# Mutating a nanobody against an Rha family regulator

The starting design was a 113-residue nanobody that sat mainly against the strands of its target, an Rha family transcriptional regulator from the Bacillus cereus group.

Target: MSRLQAIQHPVSHLVFLEGNDLVTDSLTVADVFNKRHADVLKSIESLNCSKEFSERNFSLAEYKDAQQKIRPKYLLKRDGLMFWLWDIRVKELLK

Starting nanobody: DVQLQASGGGSVQAGGSLRLSCVASQNLSDDYLAGWYRQVPGSQRERVALIYNRRTAYAGSVEGRFTISRDNAKNSIYLQMNNLKPEDSAVYYCRASYDGEYWGQGTQVTVSS

Modelled complex:
Amino acid sequence: MSRLQAIQHPVSHLVFLEGNDLVTDSLTVADVFNKRHADVLKSIESLNCSKEFSERNFSLAEYKDAQQKIRPKYLLKRDGLMFWLWDIRVKELLK
Amino acid sequence: DVQLQASGGGSVQAGGSLRLSCVASQNLSDDYLAGWYRQVPGSQRERVALIYNRRTAYAGSVEGRFTISRDNAKNSIYLQMNNLKPEDSAVYYCRASYDGEYWGQGTQVTVSS
């Protein structure tokens, strides 16, 4: 089997290793799924999950935008990303 | 043109508590990013705590000991500081990012052994 696995899937592209945890951020999610970052932030805030799950899987962080303004973003652990993806799929199916 | 006024600093022995307050001069929206930062002379200002849309984040050195909160009715951001250590001594600044970036003038916290 070659070193080439499946060509980078959008989910695979989102995941990177940081020590023992798989992590991505809301900016990367917005870019990969062609969504506005503000819309990604709102969708994470509106997830129907327990407070404990949300706090464990979505961490508040900050970044500097192109105008050097400090803006919020979320860091997503693997389980958070998977739940967000599930939620988006369900909402699209109901349309 | 938003002005932030920080207060509540002082001197306390290690293990003590302080509550910092930061009052904004006008009402800000519910979805602004706010935080507390601290600086020791000769060092860069470091992030202590953030709050945005009911979510919080903390520097590892203060997690479990500090709590950021917000009271929109009073246009205020707070930092409850428990189990203070000498390493926590610094000037503490609040910040709010809304349609611009606004900083408080700072309040000194001094923790003695």

Residues are numbered sequentially along each chain, without an antibody numbering scheme. The nanobody's CDR2 covered target L60 and its neighbours, reaching to E45 and S54 in the helices. L33 in CDR1 rested on target I70, R71 and P72, while CDR3 ran alongside target K69 and I70. Nanobody Y37 hydrogen-bonded to target E62, and nanobody R95 formed a salt bridge with it.

All structures and binding outcomes here were predicted by a model, and none was measured in the laboratory. Each round mutated the working design, the best nanobody so far, and was judged against it.

## Round 1: Y52D and R55M

In CDR2, Y52 lay against target L60, P72 and Y74. R55 hydrogen-bonded to target S54 and the F58 backbone, and leaned on Y74. Computed binding went down sharply, and the model could not place the variant reliably. Putting a charge on a hydrophobic patch and removing arginine's hydrogen bonds could both have contributed.

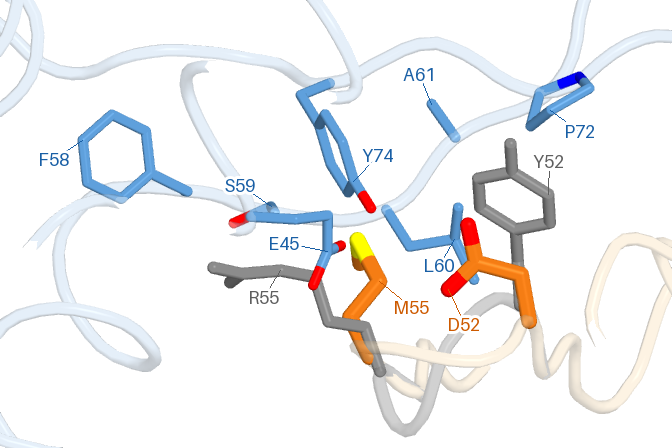
Y52D and R55M laid onto the earlier pose near target F58, L60, P72 and Y74, with old side chains gray, new ones orange and target residues blue. Here and below, any dashes link polar atoms that lie close in one sampled model; the text follows the consensus of the predictions, so the two can differ.

## Round 2: A57Y and S97T

A57 in CDR2 touched target L60, and S97 in CDR3 grazed target I70. The pair sent computed binding far down, leaving no dependable pose. Tyrosine may have been too large for alanine's space, though threonine's added branch could also have interfered.

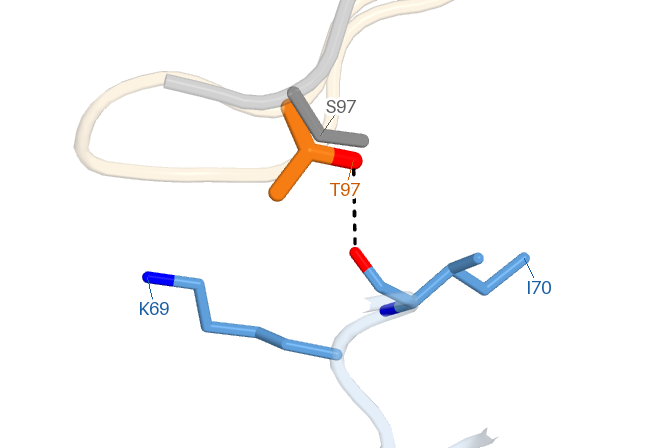
S97T beside target K69 and I70.

## Round 3: G100D

G100 in CDR3 had no lasting contact with the target. Computed binding stayed about level, and the mutation was not kept. Aspartate found no steady partner either, which probably explains the indifference, although nanobody Y98 gained a backbone hydrogen bond to target R71.

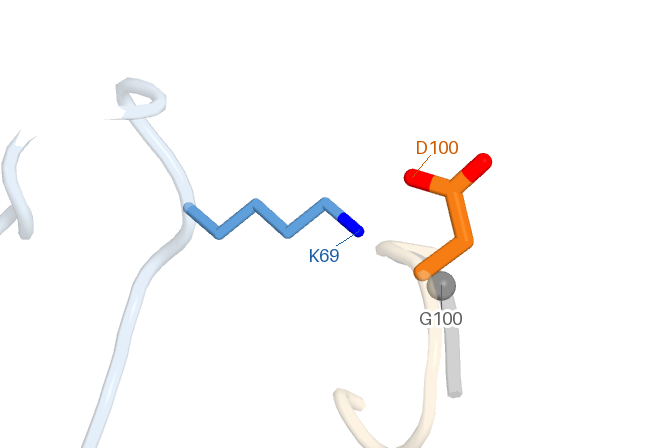
G100D near target K69.

## Round 4: L33M and R55I

L33 sat on target I70, R71 and P72, while R55 engaged target S54, F58 and Y74. Computed binding hardly moved, so the working design stood. M33 touched target L60, E62, R71 and P72, and I55 lay against target S59, L60 and Y74. Nanobody R54 picked up a hydrogen bond to the target's E45 backbone. These new contacts may have offset the loss of R55's hydrogen bonds.

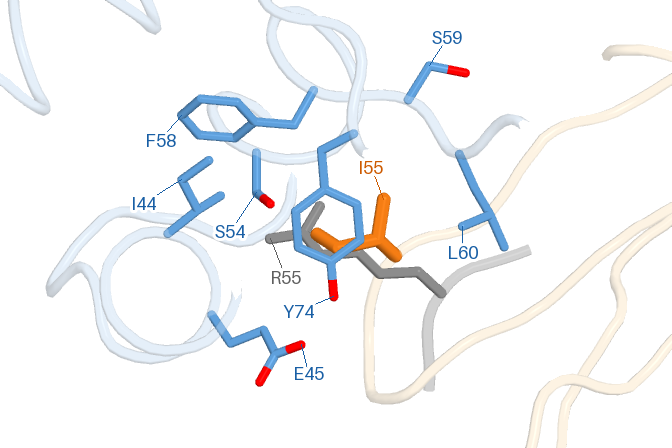
R55I among target S54, F58, S59, L60 and Y74.

## Round 5: L50Y and R95K

L50 in CDR2 covered target L60, A61 and E62. R95 in CDR3 paired with target E62 and touched I70. Computed binding went down steeply, with no trustworthy placement. The ring may have crowded the strand, or lysine may have imitated arginine poorly despite sharing its charge.

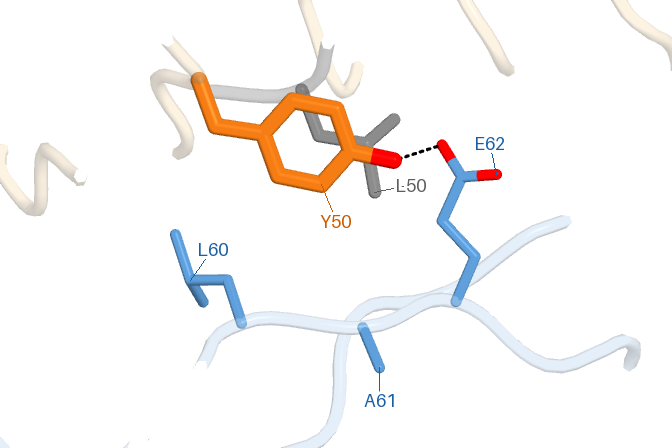
L50Y facing target L60, A61 and E62.

## Round 6: L50K

This time L50, with its contacts to target L60, A61 and E62, changed alone. Computed binding again went far down, and the pose was uncertain. Although an acidic residue lay nearby, the position probably needed leucine's compact hydrophobic shape more than a complementary charge.

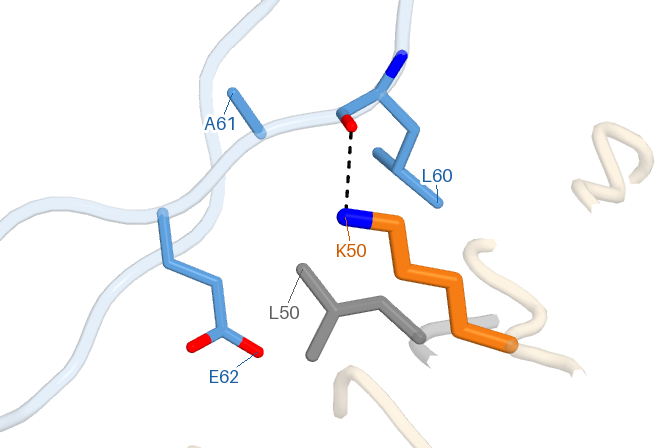
L50K opposite target L60, A61 and E62.

## Round 7: Y52T and A57T

Both old residues touched target L60, and Y52 also reached P72 and Y74. A large drop in computed binding followed, without a settled pose. Threonine could plausibly have been too small at 52, too bulky at 57, or both.

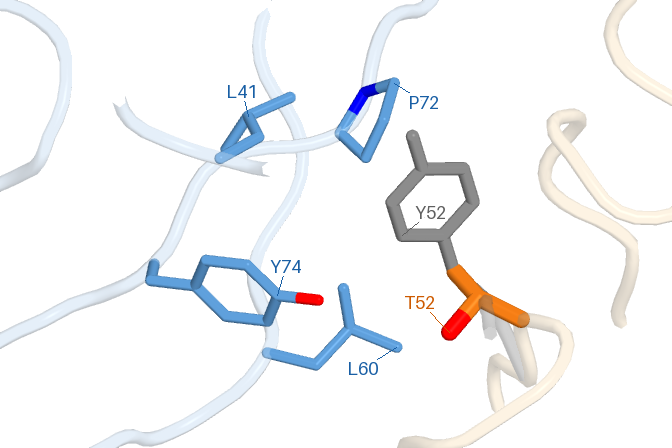
Y52T laid onto the earlier pose near target L60, P72 and Y74.

## Round 8: E101T

E101 in CDR3 rested against target I70. Computed binding went up, and this variant became the working design. Threonine kept the I70 contact, while nanobody N53 stopped packing against target E45. These contacts did not explain the gain.

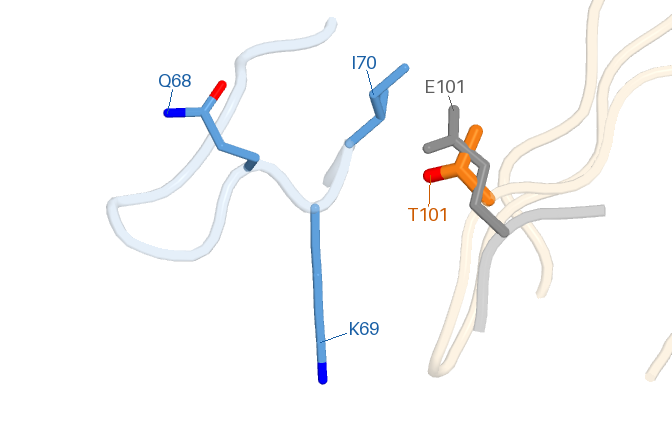
E101T alongside target Q68, K69 and I70.

## Round 9: L33R

In the new working design, L33 touched target L60, I70, R71 and P72. With arginine there, computed binding went down heavily and no convincing pose emerged. A positive charge was probably unwelcome on this largely hydrophobic surface, especially beside target R71.

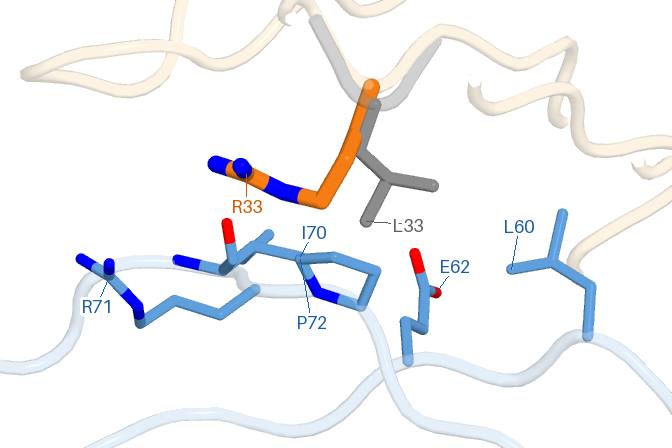
L33R laid onto the earlier pose by target L60, I70, R71 and P72.

## Round 10: A57I and Y98N

A57 met target L60, whereas Y98 in CDR3 only brushed target R71. Computed binding went down. I57 still touched target L60 and N98 made a backbone hydrogen bond to target R71, but nanobody L50 lost its hold on L60. The larger isoleucine may have displaced it, although neither mutation was tested alone.

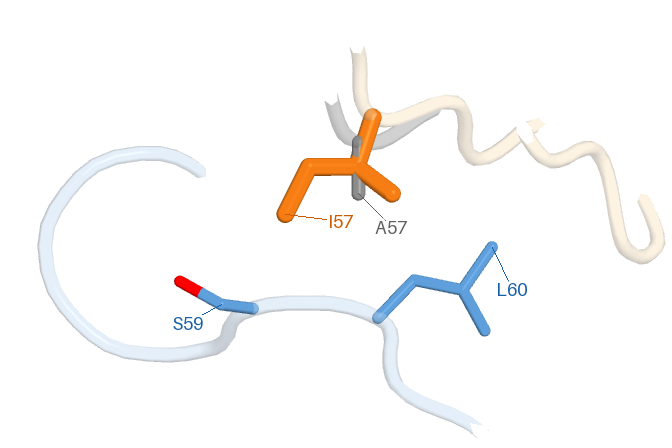
A57I next to target S59 and L60.

## Round 11: S97M

S97 now lay against target I70. This single mutation took computed binding far down, and the model gave no reliable arrangement. Methionine can suit an isoleucine neighbour, so the likelier problem was lack of room, or the loss of serine's hydroxyl.

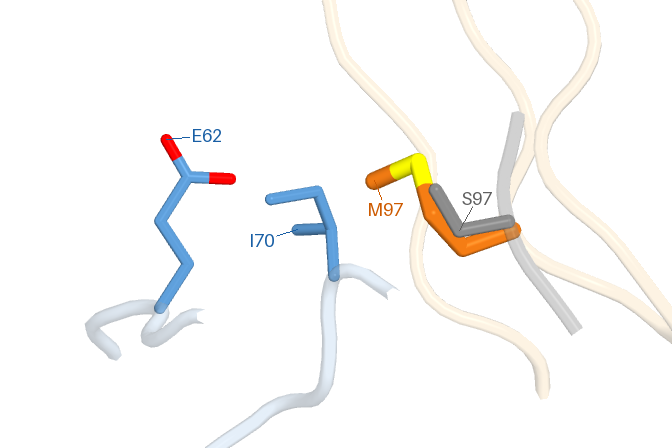
S97M near target E62 and I70.

## Round 12: Y52F and R55P

Y52 contacted target L60 and P72, and R55 still engaged target S54, F58 and Y74. Computed binding went down by a wide margin. F52 preserved both contacts, while P55 touched target F58 and Y74 without arginine's hydrogen bonds. Nanobody L33 also came away from target I70. Proline's constraint on the loop was a plausible cause, but the missing tyrosine hydroxyl could not be excluded.

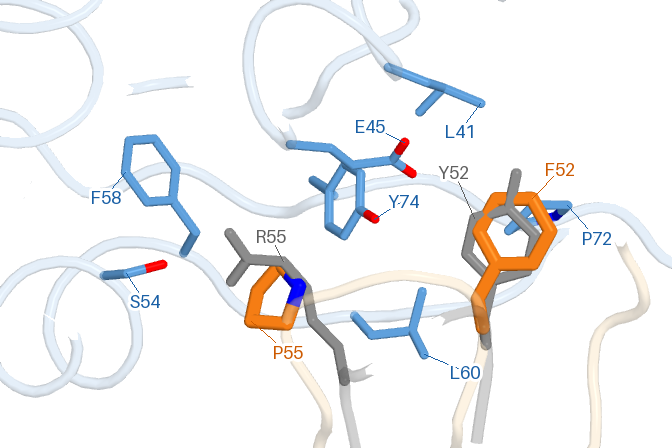
R55P and Y52F with target S54, F58, L60, P72 and Y74.

## Round 13: R55D

Here R55, the partner of target S54, F58 and Y74, was replaced alone. Computed binding went down sharply, and the placement became unreliable. Short, negative aspartate probably could not reach the same partners and may have been repelled by target E45. Isoleucine had been tolerated in round 4, alongside L33M, so losing arginine was probably only part of the problem.

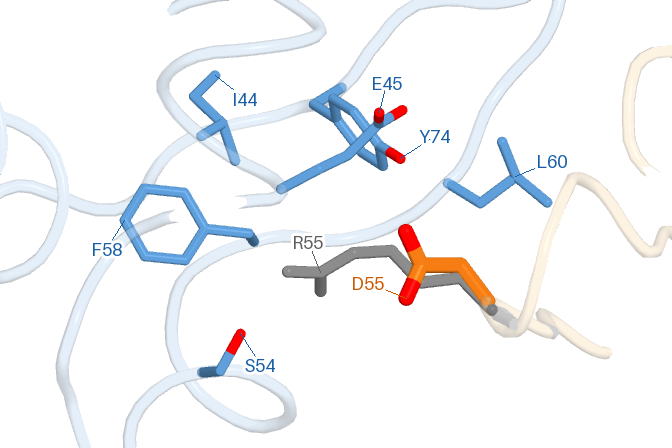
R55D laid onto the earlier pose near target E45, S54, F58 and Y74.

## Round 14: R54T

The nanobody's R54, in CDR2, had no consistent target contact. Computed binding was essentially unchanged, and the mutation was not carried forward. Threonine likewise stayed clear of the target, suggesting that this side chain mattered little despite a few added contacts elsewhere.

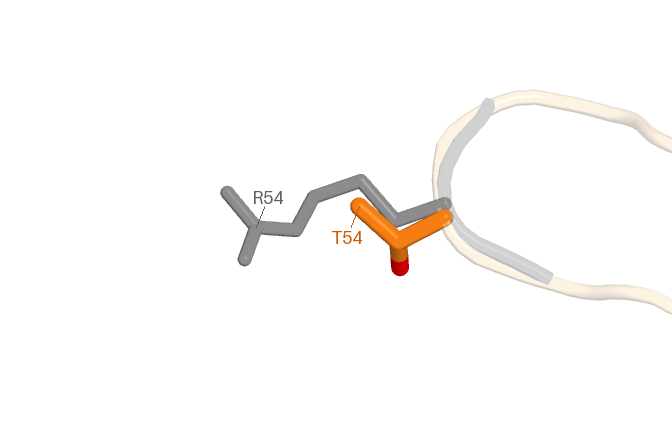
R54T, with no target residue close enough to be drawn.

## Round 15: L33F

L33 again started against target L60, I70, R71 and P72. Computed binding went up, and F33 joined T101 in the working design. Phenylalanine kept those contacts and added target E62. Nanobody Y37 also packed against that glutamate, while nanobody S97 and T101 gained hydrogen bonds to the target's I70 backbone. The broad, uncharged ring probably filled the space better and helped seat CDR3.

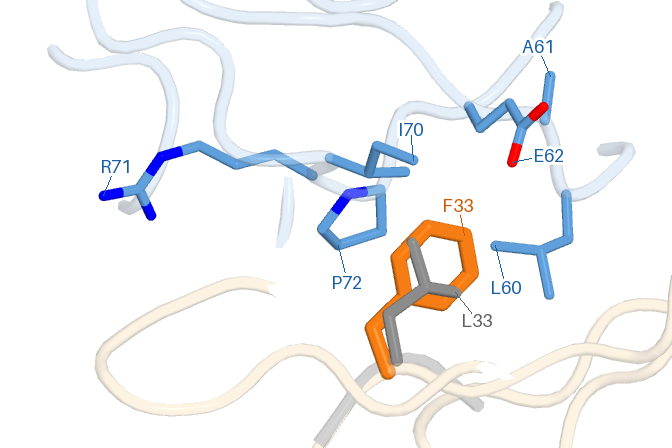
L33F against target L60, E62, I70, R71 and P72.

## Round 16: G100D and T101E

G100 scarcely reached target K69, while T101 touched target I70 and hydrogen-bonded to its backbone. Computed binding went up, and both mutations were kept. D100 formed a salt bridge with target K69. E101 lay against the same lysine and retained the backbone hydrogen bond, while nanobody R95 lost its salt bridge to target E62.

Acidic residues beside a lysine made chemical sense, but neither mutation could take sole credit. The same two residues had brought no gain in round 3, when position 33 was leucine, so their value probably depended on F33.

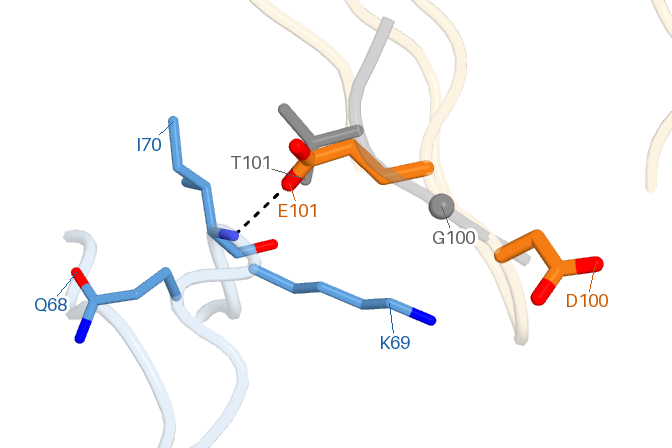
T101E and G100D beside target Q68, K69 and I70.

## What the predictions favor

The best design overall came from round 16: DVQLQASGGGSVQAGGSLRLSCVASQNLSDDYFAGWYRQVPGSQRERVALIYNRRTAYAGSVEGRFTISRDNAKNSIYLQMNNLKPEDSAVYYCRASYDDEYWGQGTQVTVSS

Because position 101 had returned to glutamate, it differed from the start only by L33F and G100D. Its computed binding was far higher, and its interface was modelled with confidence.

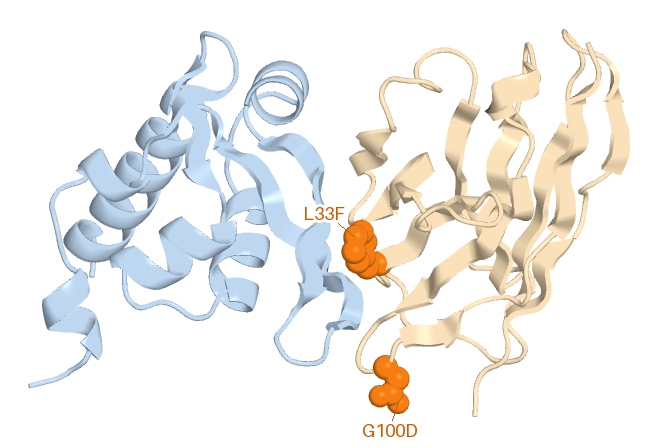
The whole final complex, with the target pale blue, the nanobody pale orange and the side chains that differ from the start as orange spheres.

The predictions favor hydrophobic cover over target L60, I70 and P72. On the nanobody, that means phenylalanine at 33, leucine at 50 and probably an aromatic ring at 52, where tyrosine also reaches target Y74. Small residues look safest at nanobody 57 and 97, though 57 was only ever changed in pairs.

Polar contacts surround this core. Nanobody R55 suits target E45, S54 and the F58 backbone, and nanobody Y37 hydrogen-bonds to target E62. With F33 present, the predictions favor D100 and E101 in CDR3, facing target K69.

The clearest things to avoid in the nanobody are a positive charge at 33 or 50, aspartate at 55 and a long side chain such as methionine at 97, each of which sharply lowered computed binding on its own.